# Editing a nanobody against a Nudix hydrolase domain

The target was a Nudix hydrolase domain-containing protein from Planctomycetota: MNELSHRIKVFVFRMREARPDYLLLRGAQGLESFWGPVHGPVGFGEQLESAIQREVKDDVGIARPLDVIDLRMPARWVVGDEEIIEWAYGFRALDAGEQLELDGRWSAFRWAGFSEAYPALELENDRAAIARLHSLLGAA

The starting binder was a 116-residue nanobody: EVKLVESGGGLVQPGGSLRLSCAASGSTFRISLMGWYRQTPGKQRDLVADINRNGFIYYGDSVKGRFTISRDNTKNTVYLQMNSLKPEDTAVYYCYGADDDAEKYWGQGTQVTVSS

Predicted starting complex, target first:
């Protein structure tokens, strides 16, 4: 029987002239040199909403969502005796400026429109998730 | 258009409590975030608390643990329960809203005075 743990993946975005602008992060450690969304574990007994807000705040210093969108794309995989469920969300930032308070595990960030963000994401699951978010925002 | 109307301000002794209300009217279906800022003379407005339509809440550090924000989406009303009030909480409190286009709306303000 596998232990079950929960993770979240959060695409932080802002709207610029009715077009979404997505936040991409790059890991500070060599193995995570890919561009990707905010992600992290859900703590024991922690609600998903609390985890979303905490992880975005801790990683990039943004605490106030205008809106949070469930992408309805849970992903599952197994690592050893552990089963992992990852929940995917969009997080609309209210006052996202050009500077962010990056946590030390991230070496870089950038804001990118969909045409740049989609190909920059190397993981297919990340690409599928941002595409669903983009579609849900009514941005073609 | 959206209008925001505050109520519930007043004079209270240190350690006391007040409850503020802000009712939104007009094209309110677009309001995603509602909350409160406060301002003392000669200073910029400070964020006190806000709450989005999904129930996500933010508190400013100076009020966390003492103030509670809540929202009734059916009445388009936000409430601020202020407990353990301090003289430093004395300010004009402004209701605040942001819509889906991040357009911002402000109420006219209500005075809260905490003094012995």
């Amino acid at each position: 029987m596998n232990e079950l743990s929960h993770r979240i993946k959060v695409f932080v975005f802002r709207m610029r002239e009715a077009r979404p602008d997505y936040l991409l992060l790059r890991g500070a450690q060599g193995l995570e040199s890919f561009w990707g969304p905010v992600h992290g574990p859900v703590g024991f007994g922690e609600q998903l909403e609390s985890a979303i807000q905490r992880e975005v705040k801790d990683d990039v210093g943004i605490a106030r969502p205008l809106d949070v969108i469930d992408l309805r794309m849970p992903a599952r995989w197994v690592v050893g005796d552990e089963e992992i469920i990852e929940w995917a969300y969009g997080f609309r930032a209210l006052d996202a400026g050009e500077q962010l308070e990056l946590d030390g595990r991230w070496s870089a960030f950038r804001w990118a429109g969909f045409s740049e963000a989609y190909p920059a994401l190397e993981l297919e699951n990340d690409r599928a998730a941002i595409a669903r978010l983009h579609s849900l925002l009514g941005a073609a | 258009e959206v209008k925001l109307v505050e109520s519930g301000g007043g004079l209270v002794q240190p350690g006391g409590s007040l409850r503020l209300s802000c009712a939104a009217s007009g094209s309110t279906f677009r309001i995603s975030l509602m909350g409160w800022y406060r301002q003392t003379p000669g200073k910029q407005r400070d964020l006190v608390a806000d709450i989005n339509r999904n129930g996500f809440i933010y508190y400013g550090d100076s009020v966390k643990g003492r103030f509670t924000i809540s929202r009734d989406n059916t009445k388009n009303t936000v409430y601020l329960q202020m407990n353990s009030l301090k003289p430093e909480d004395t300010a004009v409190y402004y209701c605040y809203g942001a819509d889906d286009d991040a357009e911002k709306y402000w109420g006219q303000g209500t005075q809260v005075t905490v003094s012995s």

The site centred on the target's loop and strand from Ala63 to Val68, flanked by helical Glu49, Ile52 and Gln53 and by the stretch from Arg92 to Asp95. Numbering runs sequentially along each chain, without an antibody scheme.

All structures were modelled, and every statement about binding came from a predicted interface score rather than an experiment. Each variant was compared with the parent, the best design up to that point.

## Tyrosine 58 to threonine and aspartate 101 to proline

This pair was predicted to destabilize the complex severely. In CDR2, Tyr58 had rested against the target's Ala63 and Arg64, while Asp101 in CDR3 only grazed Arg92. The variant could not be placed reliably on the target. Losing the ring or constraining the loop with proline could each have been responsible.

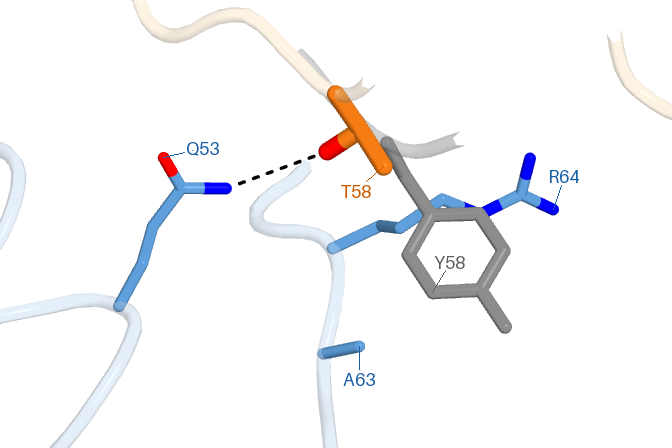
Tyrosine 58 to threonine near the target's Gln53, Ala63 and Arg64, with the old side chain gray, the new one orange and target residues blue. Each close-up shows one of several predicted models, with close polar atoms joined by dashes; the description keeps to bonds found in a majority of the models.

## Isoleucine 57 to valine

Predicted affinity was essentially unchanged, and the parent stayed. This CDR2 residue hydrogen-bonded to the target's Gln53 through its backbone, which valine did equally well.

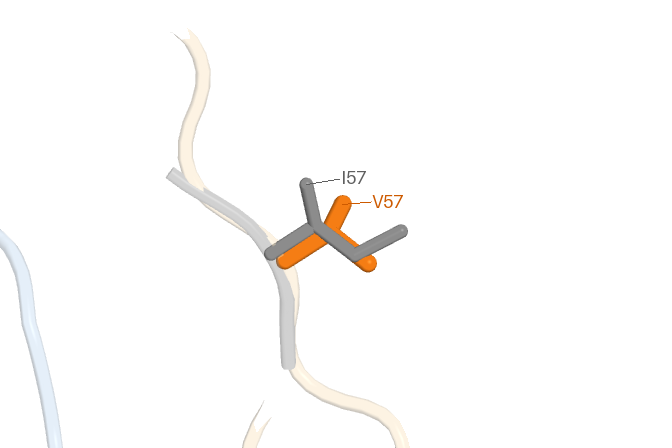
Isoleucine 57 to valine, with no target residue near enough to draw.

## Alanine 102 to glutamate

The variant came out ahead in the prediction and became the parent. In CDR3, alanine had hardly reached the target's Arg92, whereas glutamate formed a salt bridge with it. That attraction apparently outweighed the cost of lying near the target's negatively charged Asp95.

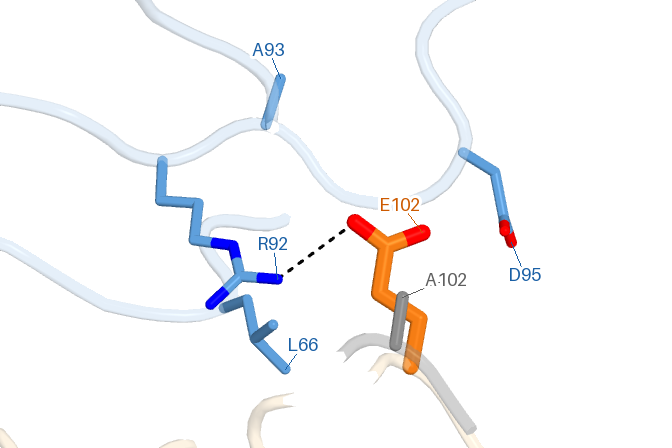
Alanine 102 to glutamate beside the target's Leu66, Arg92, Ala93 and Asp95.

## Leucine 33 to phenylalanine

This variant was inferior by the score and was dropped. Leu33 in CDR1 had only brushed the target's Arg64, Pro65, Leu66 and Leu94. Phenylalanine packed against the first three, and the binder's Glu102 gained contact with Leu66. However, the binder lost Tyr37's hydrogen bond to Arg64 and Lys104's salt bridge to Asp95, suggesting that the ring disturbed the surrounding fit.

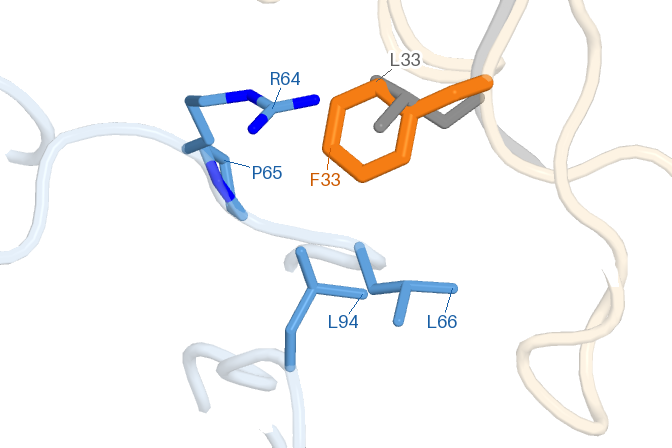
Leucine 33 to phenylalanine among the target's Arg64, Pro65, Leu66 and Leu94.

## Asparagine 54 to tyrosine

Predicted affinity was much lower, so the parent stood. Asn54 in CDR2 had hydrogen-bonded to the backbone of the target's Val68; tyrosine lay against Asp67 instead. The target's Arg64 also switched hydrogen-bond partners, from the binder's Tyr37 to Tyr96. A small amide probably suited the exposed strand backbone better than a bulky ring.

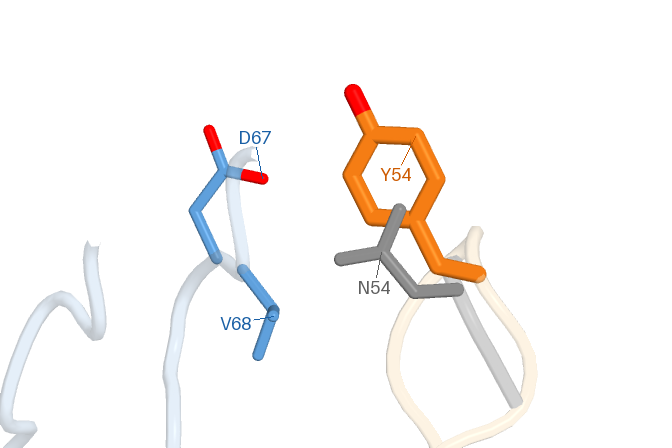
Asparagine 54 to tyrosine beside the target's Asp67 and Val68.

## Phenylalanine 56 to leucine and isoleucine 57 to serine

These CDR2 edits were expected to give a weaker binder and were not kept. Phe56 had covered the target's Glu49, Ile52, Gln53, Pro65 and Val68, but the smaller leucine missed Ile52. Ser57 also lost the backbone hydrogen bond to Gln53. Either loss could have mattered.

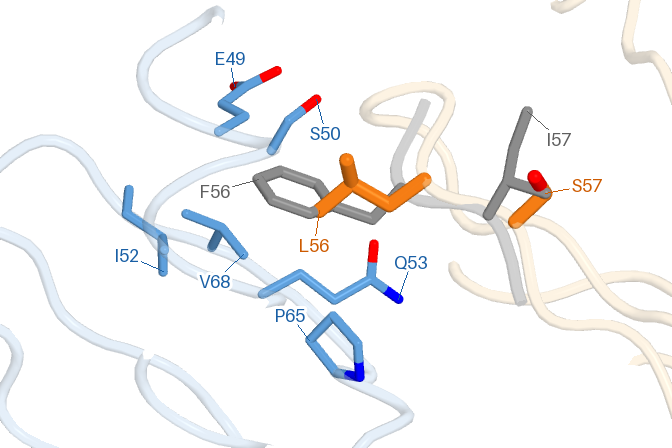
Phenylalanine 56 to leucine and isoleucine 57 to serine near the target's Glu49, Ile52, Gln53, Pro65 and Val68.

## Aspartate 99 to leucine and glutamate 102 to tyrosine

This CDR3 variant fell far behind in the prediction and was discarded. Position 99 scarcely met the target's Leu66 with either side chain. Tyr102 gave up the Arg92 salt bridge, instead hydrogen-bonding to the backbones of the target's Met15 and Ala93 and packing against Leu66 and Leu94. The binder's Leu33 also gained contact with Leu94, and its Tyr96 with Arg64. The additions did not compensate, perhaps because charge mattered here, although both edits removed an acid and their effects were not separated.

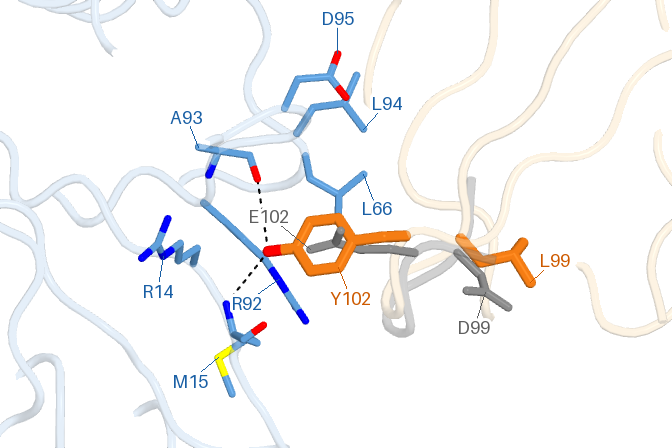
Aspartate 99 to leucine and glutamate 102 to tyrosine near the target's Met15, Leu66, Arg92, Ala93 and Leu94.

## Leucine 33 to lysine and asparagine 54 to isoleucine

The pair was far inferior by the score, leaving the parent in place. No dependable bound arrangement emerged. Lysine might have brought positive charge near the target's Arg64 and its hydrophobic neighbours, while isoleucine lacked the amide that had bonded to Val68.

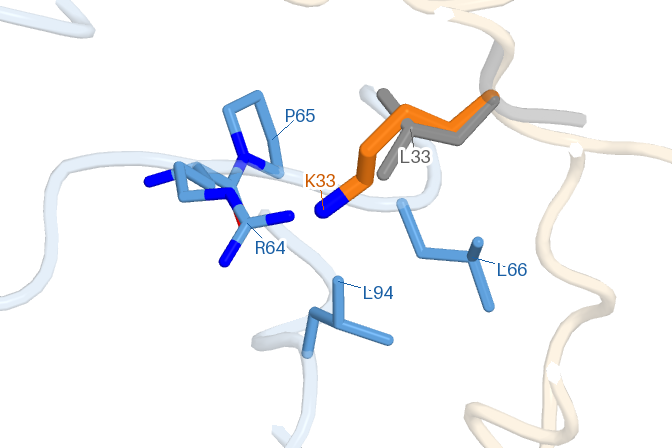
Leucine 33 to lysine, with the variant laid onto the parent's pose, near the target's Arg64, Pro65, Leu66 and Leu94.

## Serine 32 to asparagine and phenylalanine 56 to tyrosine

Together these edits were predicted to destabilize the complex, and neither was retained. Asn32 in CDR1 touched the target's Leu66 as serine had. Tyr56 kept most of phenylalanine's contacts but lost Ile52, and the target's Arg64 again traded the binder's Tyr37 for Tyr96. The added hydroxyl may have suited the hydrophobic patch poorly, but it was not tested alone.

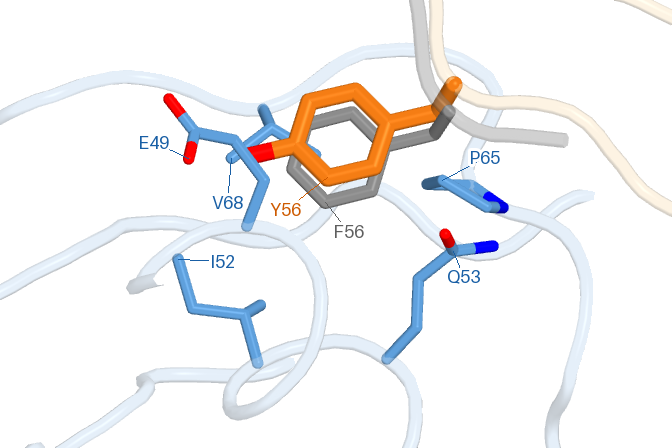
Phenylalanine 56 to tyrosine against the target's Glu49, Ile52, Gln53, Pro65 and Val68.

## Serine 32 to leucine

Predicted affinity was higher, and this variant became the parent. Serine had contacted the target's Leu66; leucine reached Asp67 too and offered Leu66 a larger nonpolar partner. Elsewhere, the binder's Leu33 settled against Leu66, Asn54 packed against Val68, and Asp100 gained a salt bridge to Arg92. One edit seemed to tighten the fit of all three loops.

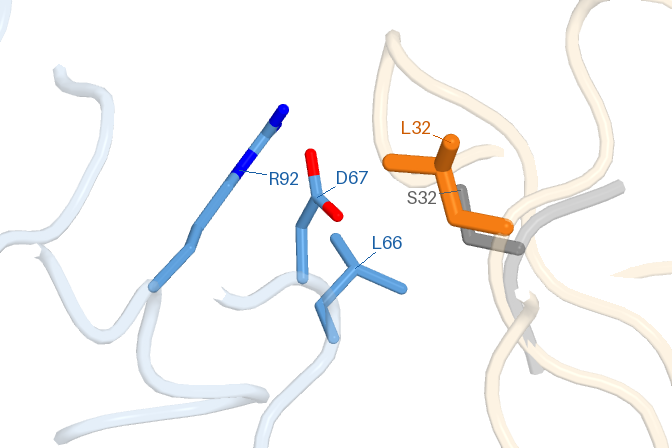
Serine 32 to leucine near the target's Leu66, Asp67 and Arg92.

## Asparagine 54 to leucine and tyrosine 58 to serine

The variant came out behind in the prediction and was set aside. Leu54 still packed against the target's Val68 but could not hydrogen-bond to it. Ser58 replaced tyrosine's packing against Ala63 and Arg64 with hydrogen bonds to the target's Gln53 and the Ala63 backbone. A salt bridge between the binder's Arg53 and the target's Asp67 also disappeared. The new bonds apparently did not repay these combined losses.

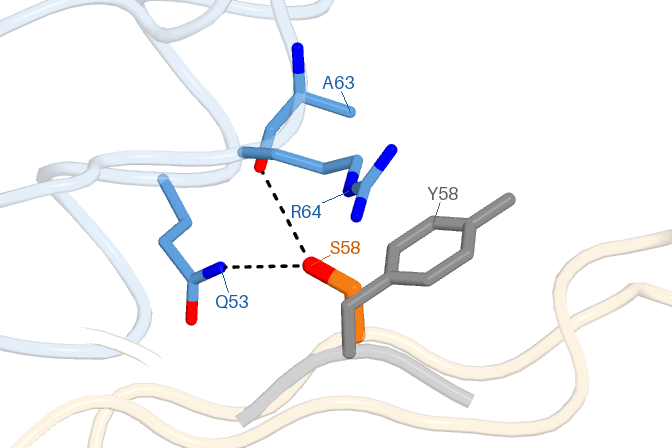
Tyrosine 58 to serine beside the target's Gln53, Ala63 and Arg64.

## Isoleucine 57 to threonine

This variant was level with the parent by the score and was not adopted. The backbone hydrogen bond to the target's Gln53 survived, as it had with valine, another side chain branched at the beta carbon.

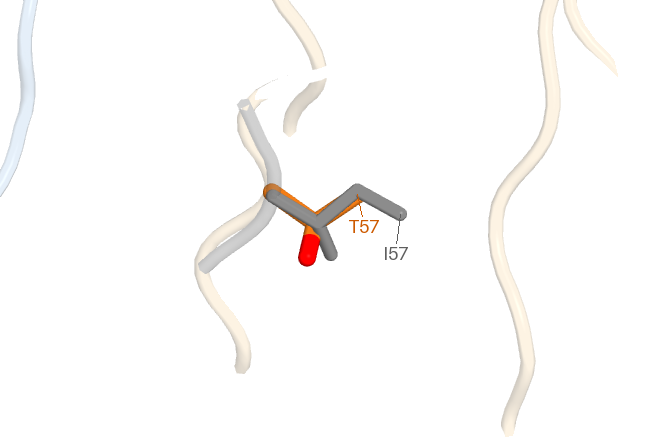
Isoleucine 57 to threonine, with no target residue within drawing range.

## Leucine 33 to valine

Valine was expected to make a weaker binder, so leucine remained. It kept contact with the target's Leu66 and added Leu94, so the contacts did not explain the decline.

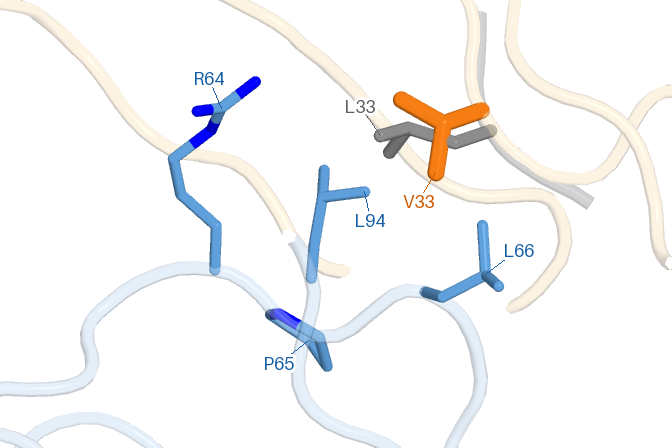
Leucine 33 to valine near the target's Arg64, Pro65, Leu66 and Leu94.

## Leucine 33 to isoleucine

Predicted affinity held about steady, and the parent was retained. Isoleucine packed against the target's Leu66 just as leucine had. Alongside valine and phenylalanine, this suggested a preference for a nonpolar side chain of leucine's size.

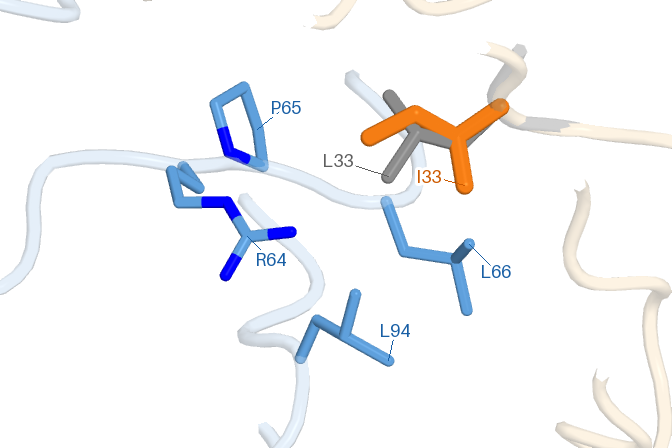
Leucine 33 to isoleucine near the target's Arg64, Pro65, Leu66 and Leu94.

## Asparagine 54 to glutamine and alanine 98 to valine

The pair was predicted to stabilize the complex and became the parent. Gln54 preserved the packing and backbone hydrogen bond at the target's Val68, and its longer amide side chain also bonded to Asp67. In CDR3, Ala98 had only skimmed the target's Leu66, whereas valine packed against both Leu66 and Leu94. Either edit, or both, could have supplied the gain.

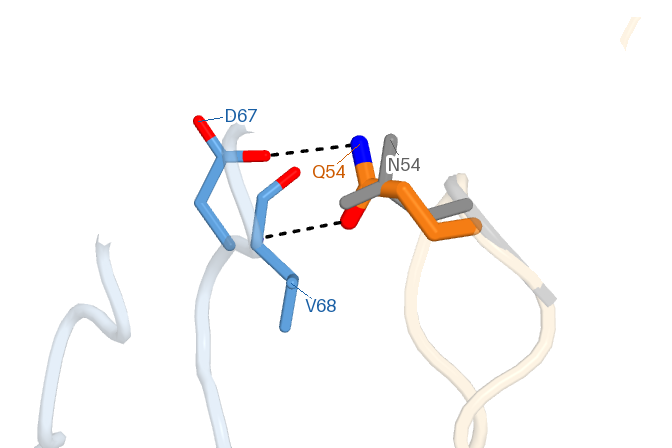
Asparagine 54 to glutamine beside the target's Asp67 and Val68.

## Tyrosine 96 to histidine

The prediction showed no real difference, and tyrosine was kept. This CDR3 residue had only marginal contact with the target's Arg64 and Leu94, and histidine made no consistent contact, so there was probably little to lose.

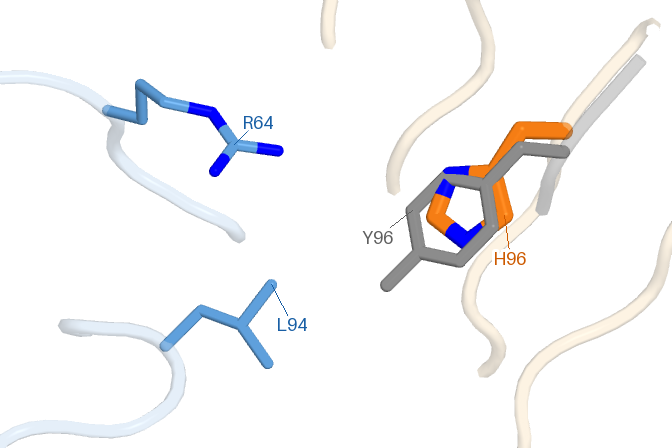
Tyrosine 96 to histidine near the target's Arg64 and Leu94.

## The resulting design

The best design carried serine 32 to leucine, asparagine 54 to glutamine, alanine 98 to valine and alanine 102 to glutamate. Its interface was modelled with confidence, and its predicted affinity was far higher than at the start.

Its sequence was: EVKLVESGGGLVQPGGSLRLSCAASGSTFRILLMGWYRQTPGKQRDLVADINRQGFIYYGDSVKGRFTISRDNTKNTVYLQMNSLKPEDTAVYYCYGVDDDEEKYWGQGTQVTVSS

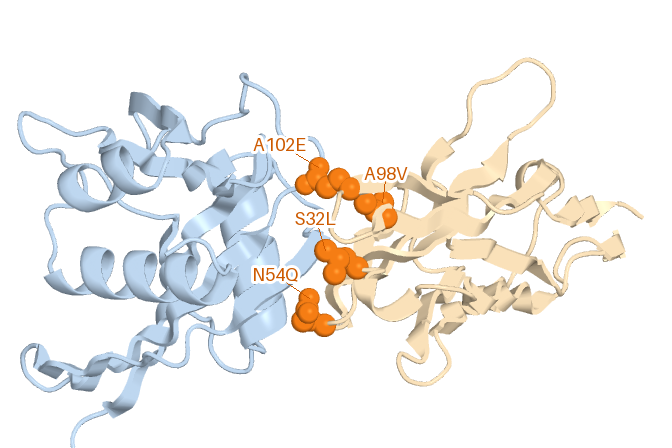
The whole final complex, with the target pale blue, the binder pale orange and side chains differing from the start as orange spheres.

## What the predictions favored

The predictions favored aliphatic packing around the target's Leu66, from binder Leu32, leucine or isoleucine at 33, and possibly Val98. Along the target's Asp67 and Val68, they favored an amide at binder position 54. The best design also kept Phe56 over the target's Ile52 patch and Tyr58 against Ala63 and Arg64. Every variant replacing either ring was predicted to be weaker, though always with a second edit present.

Complementary charges surrounded this packing: binder Glu102 and Asp100 met the target's Arg92, Asp50 met Arg64, Arg53 met Asp67, and Lys104 met Asp95. Position 57 worked through its backbone and tolerated valine or threonine.

The predictions argued against phenylalanine or valine at 33 and tyrosine at 54. Paired edits also cast doubt on lysine at 33, aliphatic residues at 54 and removing the CDR3 acids. Extra contacts tended not to help when they came at the price of an existing salt bridge or backbone hydrogen bond.